# Mutating a minibinder against a bacterial nucleotidyltransferase family protein

The surface this binder covers is mostly loops, with a little helix alongside, and it mixes hydrophobic side chains, charged groups and exposed backbone. It belongs to a nucleotidyltransferase family protein from Gammaproteobacteria. The 81-residue minibinder meets it with a helix and several strands.

Target sequence: MNIACLLLAAGGSSRFGGRKQLACVGGKSMVQHTLEQLTPVFKQKLYTVIGAYRDEIRPVVNKYSYVIEHAGWEQGLGSSIAEGVNTITRHADYDGILIALADQVMVSQNDYLTLLDTFDGTQIVASSYSGKNAVPALFPAQYFPELQEFNSDSGARALLALHTNAVISVSLPQAETDIDTKQDLTEFTATASESGFLGEGSN

Starting binder: GPTRKTKRFKLPNGRKLTAELERDGGRVDAVAYPTSDPDAVLFSVRYEDEEFSVDIDEDLLTDENIRAVYFVQGLAVRLAN

Folding the sequences together gives this model.
Amino acid sequence: MNIACLLLAAGGSSRFGGRKQLACVGGKSMVQHTLEQLTPVFKQKLYTVIGAYRDEIRPVVNKYSYVIEHAGWEQGLGSSIAEGVNTITRHADYDGILIALADQVMVSQNDYLTLLDTFDGTQIVASSYSGKNAVPALFPAQYFPELQEFNSDSGARALLALHTNAVISVSLPQAETDIDTKQDLTEFTATASESGFLGEGSN
Amino acid sequence: GPTRKTKRFKLPNGRKLTAELERDGGRVDAVAYPTSDPDAVLFSVRYEDEEFSVDIDEDLLTDENIRAVYFVQGLAVRLAN
């Protein structure tokens, strides 16, 4: 089967270091590290949506991937997905599109291969973590019209929830990048402020 | 008062790391270490005023440790916001 990857790197401020780009370390950017995991799997079938920081990351992205510049990136993840799917489907015929996020730096080449190996051409293959289906997720071509019309802030999660009975879930806890803000520890009063850390309470 | 979070994660090569993060006002400080050896600190990250400071020894600048730095930088932004 012929599968493309749509990498989302258009970024609202929170995805690429808030209001600033994440600092490069060792001469590589975050998006470069993710592209290096994707390139061996998708090769010439890799497409990356850029937006907020496009002038900074375009030279890096262009080395690995087709570049999709999205002027409407501020409209949210849904608009970036729609723009990406529109561009990909106009460029070539694909049996599916895997949607991935640039900040999921712990997802490896083998993890992407597992999603591809699970794909049957008919059902959605989604990563599962934190009790939910989420990206990276592989959508068969029958869903491209829904993805192209997509204009929700919630990105692909809403579509995955809508089609729960058509989703094959693959456990991928390494794709989780959120900090659980609902599980707050009791705020410390004065005595711990200088240390900067709790000990290993959860070890 | 400060908000503290702990995140355990696994590198693609199978190594398990722990990040300890503390938000105090608009500043986030983080330290990362192997989960099996908390005294063997690999690096630290500070996020303040939309800028990062990263402290990592040159002999620890491996591809996997750099990936861990980017992961922890992302956590710091999310905790700050």

All structures and outcomes here are computed predictions, not measurements. Each trial mutates the best design so far, called the template.

## E20K/Y70F

The binder's Glu20, on the second strand, rests against target Phe197. Its helix residue Tyr70 lies among target Cys24, Val25, Ser29, Met30 and His33, hydrogen bonding to the backbone of Val25 and Lys28. Is E20K/Y70F predicted to bind the target worse?

No, better, and it becomes the template. Lys20 has no steady contact. In a shifted pose, Phe70 gives up the hydrogen bonds but keeps most of its neighbours and adds target Val105, while binder Glu50 gains a hydrogen bond to target Tyr53. A plain ring may suit this partly hydrophobic patch, though neither mutation can be credited alone.

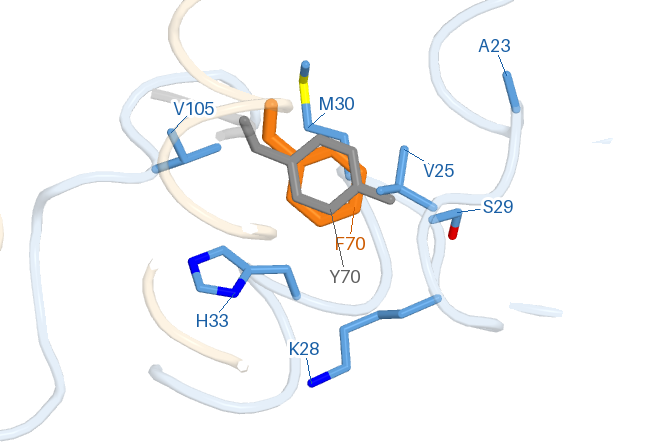
Y70F, with the old side chain gray, the new one orange, and target residues including Val25, Met30, His33 and Val105 blue. Each close-up shows one of several predicted models, with close polar atoms joined by dashes; the text follows the consensus of the predictions, so the two can differ.

## E51P

Glu51, on the binder's fifth strand, has no lasting contact with the target. Is E51P harmful or helpful?

Neither, apparently: predicted binding is about the same, and the template stays. Pro51 finds no partner either. The pose shifts and binder Glu50 loses its bond to target Tyr53, which suggests that this bond matters little.

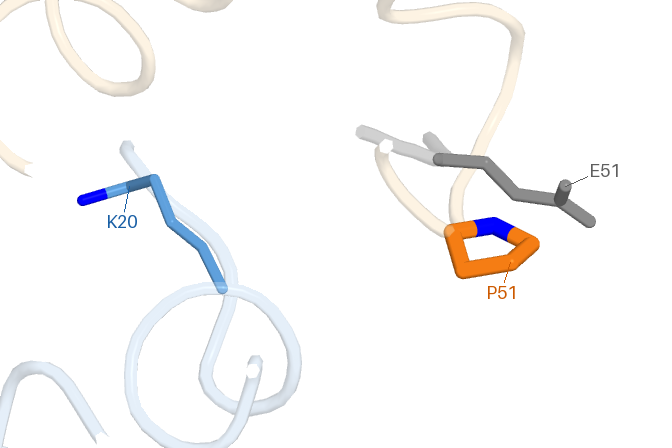
E51P beside target Lys20.

## K5R/G74F

Lys5, on the binder's first strand, touches target Ile179 and forms a salt bridge with Asp180. Gly74, in the binder's helix, just grazes target Met30. Assuming K5R/G74F were built, would it beat the template at binding?

Probably not; it is predicted to fall short. Arg5 only brushes target Leu185, while Phe74 presses against target Phe16, Met30 and Asp103. The binder moves, and its Arg78 loses a salt bridge to Asp103. Contacts gained elsewhere apparently do not compensate, and either mutation could be responsible.

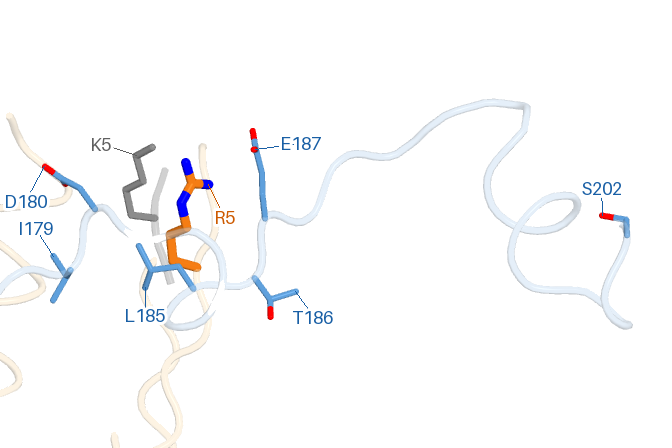
K5R with nearby target residues, including Ile179, Asp180 and Leu185.

## G74F

Here the binder keeps Lys5 and changes only Gly74, with its faint contact to target Met30. How does G74F change predicted binding?

It erodes it severely. Phe74 lies against target Asp103, the pose shifts, and the salt bridge from binder Arg78 to Asp103 disappears again. Glycine probably lets the helix approach more closely than a bulky ring allows. G74F is enough to do harm alone, so the previous loss cannot be pinned on K5R.

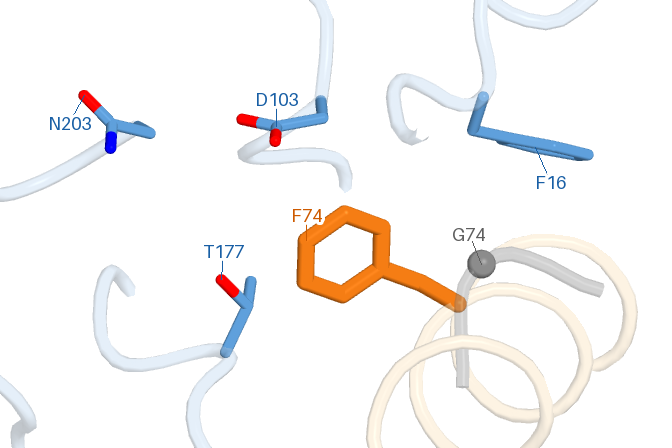
G74F among target Phe16, Asp103, Thr177 and Asn203.

## K10E

Lys10, on the binder's first strand, makes only glancing contact with target Met106. Does the charge reversal K10E render the binder less effective?

No, it is predicted to bind more effectively, and K10E joins E20K/Y70F in the template. Glu10 touches Met106 just as lightly, and the bond from binder Glu50 to target Tyr53 is lost. The contacts do not explain this gain.

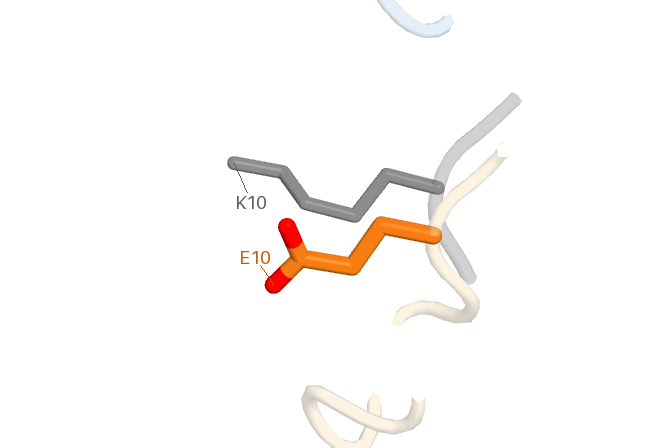
K10E, with no target residue close enough to be drawn.

## I66M/F71W

In the binder's helix, Ile66 sits against target Val25, and Phe71 against target Val105 and Met106. Is I66M/F71W expected to bind worse?

Yes, far worse, and the variant cannot be placed reliably on the target. Methionine is longer and more flexible than isoleucine, and tryptophan is larger than phenylalanine. Either might spoil a close fit despite remaining hydrophobic.

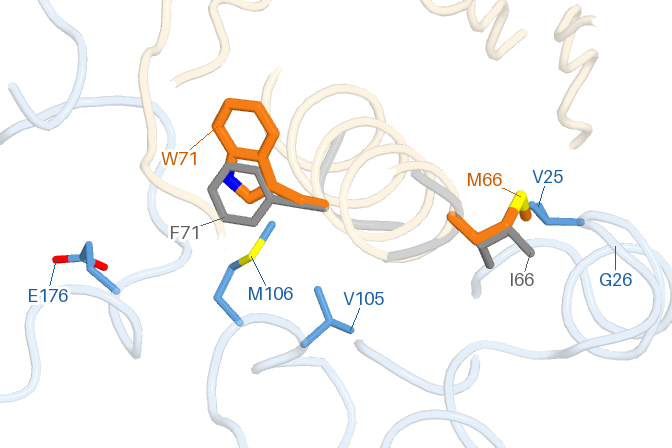
I66M/F71W laid onto the template's pose, near target Val25, Gly26, Val105, Met106 and Glu176.

## L61I

Leu61, in a binder loop, nestles against target Gly26. Is L61I, which simply moves a branch in the side chain, harmful or helpful?

Very harmful, according to the prediction. Ile61 hardly reaches Gly26, and in the shifted pose target Val25 loses binder Phe70 while picking up binder Val54. Packing against glycine means fitting against backbone, and isoleucine's earlier branch may be poorly shaped for that.

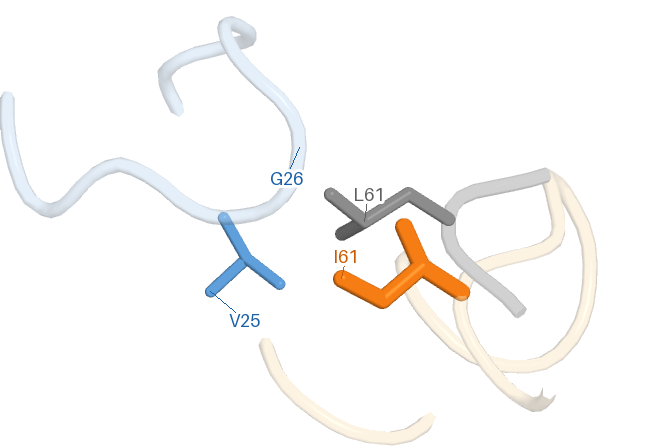
L61I beside target Val25 and Gly26.

## F52Q/V54L

On the binder's fifth strand, Phe52 leans on target Phe16, and its backbone hydrogen bonds to target Lys20. Nearby binder Val54 has no steady partner. If F52Q/V54L were built, would it outdo the template?

Probably not; its computed binding is weaker. The pose changes, with Gln52 meeting target Gly17 and Gln21, Leu54 reaching target Val25, and binder Glu50 making a backbone hydrogen bond with target Arg19. Losing the aromatic pairing with Phe16 may outweigh these additions, although the two mutations are not tested separately.

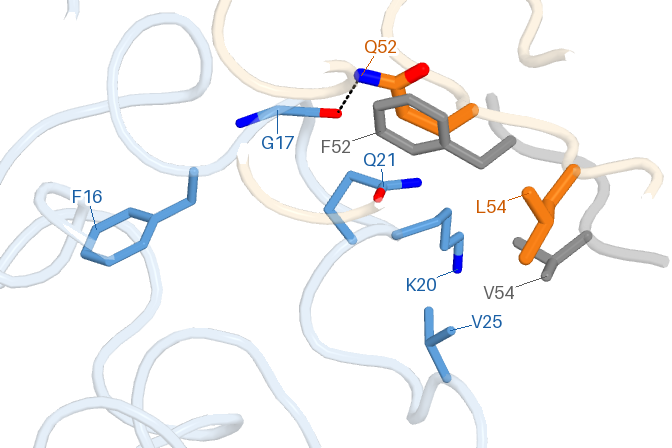
F52Q/V54L with target Phe16, Gly17, Lys20, Gln21 and Val25.

## E51L

In the current template, binder Glu51 skims target Lys20. What does E51L do to modelled binding?

It weakens it. Leu51 grazes target Arg19, and as the pose shifts, binder Val77 loses target Phe16 while binder Lys5 gains packing against target Asp180. Proline was tolerated here in an earlier template, so lost charge alone is an unlikely cause. The local contacts offer no clear explanation.

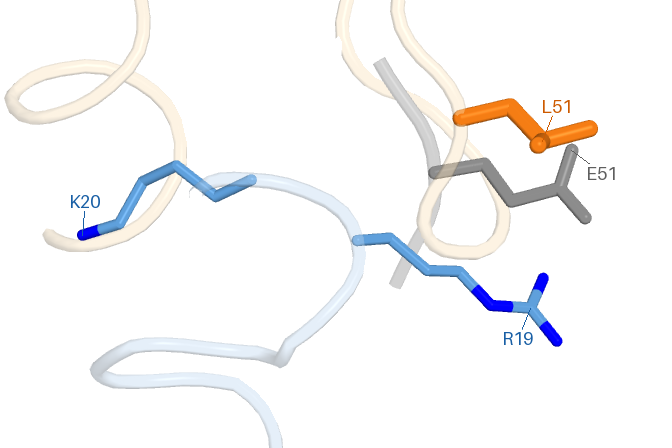
E51L near target Arg19 and Lys20.

## L75H

Leu75, in the binder's helix, makes a hydrophobic contact with target Ile179. Does L75H make the binder less effective?

Yes, far less effective in the prediction. His75 only brushes target Thr177. The binder's strands also lose their hold, with Lys5 parting from target Asp180, Lys7 from Asp178 and Leu21 from Ile179. A polar ring probably disrupts the hydrophobic cluster around Ile179, loosening this whole stretch of target loop.

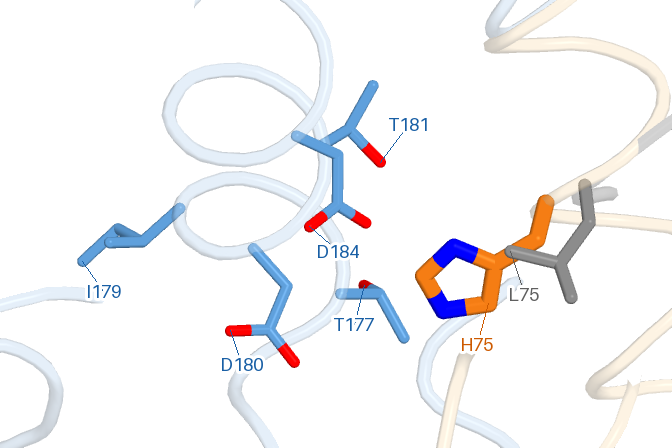
L75H with target residues including Thr177, Ile179 and Asp180.

## E50D/R78A

The binder's loop residue Glu50 lightly touches target Tyr53. Its helix residue Arg78 forms a salt bridge with target Asp103 and hydrogen bonds to both the side chain and backbone of target Thr177. Is E50D/R78A going to bind worse?

Yes, the prediction is worse. In a shifted pose, Asp50 skims target Gly17, Gly18 and Arg19, Ala78 grazes target Ile179, and binder Leu79 loses its contact with Ile179. Removing arginine's polar network is a plausible cause, but E50D may contribute.

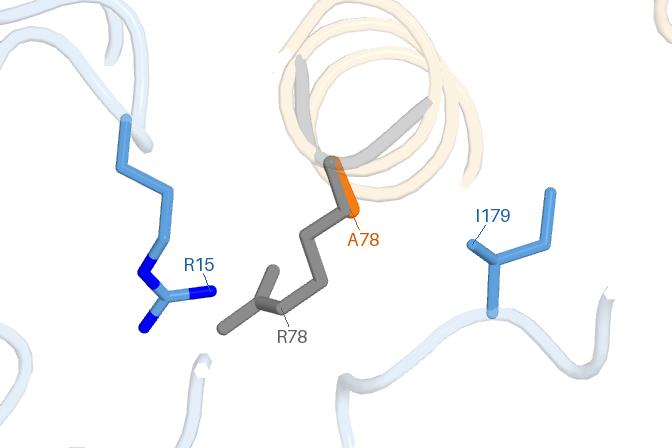
R78A near target Arg15 and Ile179, with the template laid onto the new pose.

## R78W

This trial changes only binder Arg78, the partner of target Asp103 and Thr177. Does R78W help or harm?

It harms predicted binding. Trp78 settles against target Asp178 and Ile179, but arginine's bonds are gone. The binder shifts, its Leu21 and Leu79 leave Ile179, and its Lys5 loses the salt bridge to target Asp180. Since both the alanine and tryptophan variants fall short, charge and hydrogen bonding probably matter more here than bulk.

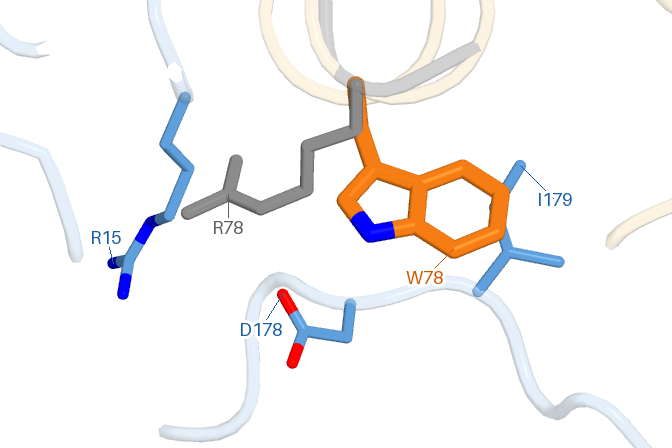
R78W near target Arg15, Asp178 and Ile179, with the template laid onto the new pose.

## K7A

Lys7, on the binder's first strand, hydrogen bonds to the backbone of target Asp178. Assuming K7A were built, would it bind better than the template?

Probably not; it is expected to bind worse. Ala7 has only a marginal contact with target Lys182, and in the altered pose binder Leu79 loses target Ile179, although binder Asp63 gains a salt bridge to target Lys28. Lysine's long reach likely helps hold the target loop against the binder's leucines.

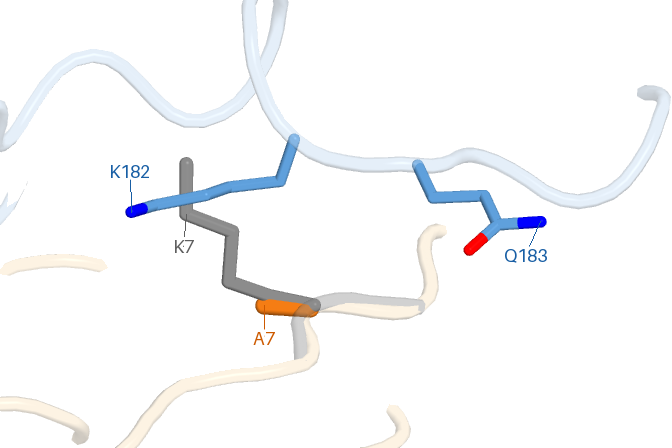
K7A near target Lys182 and Gln183, with the template laid onto the new pose.

## L61K

Binder Leu61, the loop residue resting on target Gly26, now becomes lysine. How does L61K affect binding?

It sharply erodes predicted binding, leaving no trustworthy pose from which to read contacts. Together with L61I, this suggests that the site depends on leucine's particular shape, which neither a differently branched side chain nor a flexible, charged one reproduces.

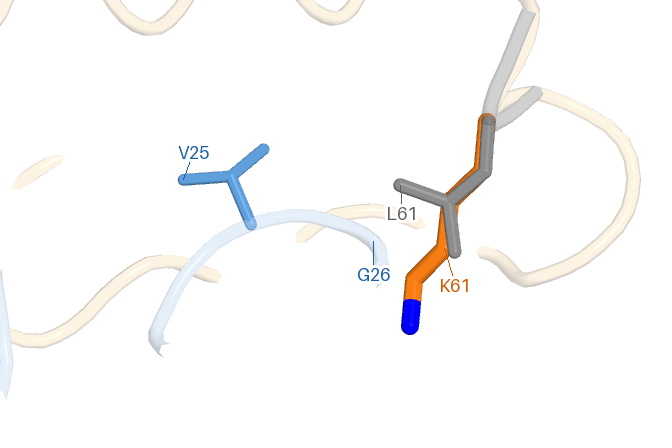
L61K laid onto the template's pose, beside target Val25 and Gly26.

## R78A/L79F

In the binder's helix, Arg78 bonds to target Asp103 and Thr177, while Leu79 lies against target Ile179. Does R78A/L79F leave the binder less effective?

Yes, its modelled binding is weaker. Ala78 and Phe79 both barely reach Ile179, and the shifted binder also loses the contacts from Lys7 to target Asp178 and from Leu21 to Ile179. The larger ring apparently cannot make up for the missing arginine, though its own effect is not isolated.

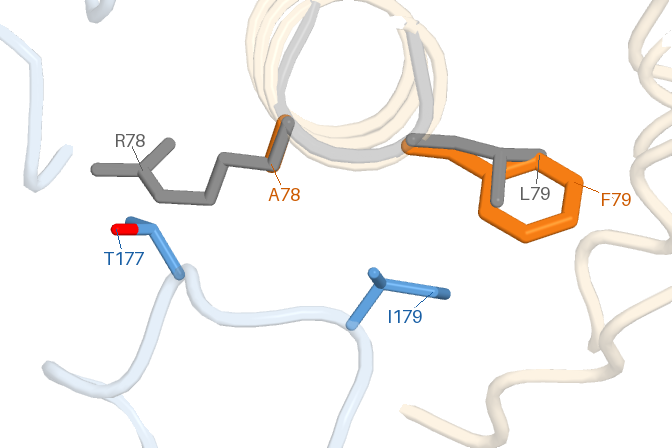
R78A/L79F near target Thr177 and Ile179, with the template laid onto the new pose.

## The resulting design: K10E/E20K/Y70F

The best design carries K10E/E20K/Y70F. It is predicted to bind far better than the starting binder, with a confidently modelled interface.

Final binder: GPTRKTKRFELPNGRKLTAKLERDGGRVDAVAYPTSDPDAVLFSVRYEDEEFSVDIDEDLLTDENIRAVFFVQGLAVRLAN

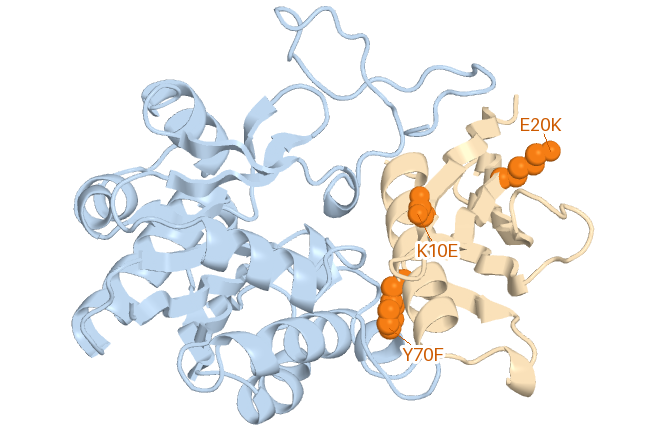
The whole final complex, with the target pale blue, the binder pale orange and the K10E/E20K/Y70F side chains as orange spheres.

## What this target wants from a binder

The predictions favor a helix with closely fitted hydrophobic side chains. Binder Phe70 sits among target Val25, Met30, His33 and Val105, with binder Ile66 and Val69 also covering Val25. The binder's Phe9, Leu11, Arg67 and Phe71 gather around target Met106, its Phe52 and Val77 meet target Phe16, and its Leu61 fits against target Gly26.

At the target loop around Ile179, they favor binder leucines at 21, 75 and 79, flanked by long, positive side chains. Arg78 reaches target Asp103 and Thr177, Lys7 the backbone of Asp178, and Lys5 Asp180. The binder's Glu10 is also favored and Lys20 is carried along with Phe70, though contacts explain a role for neither.

The predictions argue against bulk at binder position 74, a polar ring at 75, and replacing Leu61, Lys7 or Arg78. The pairs I66M/F71W and F52Q/V54L are also disfavored, as is E51L. Several weaker variants gain new contacts, so judge a mutation by what it displaces across the interface as well as by what it adds.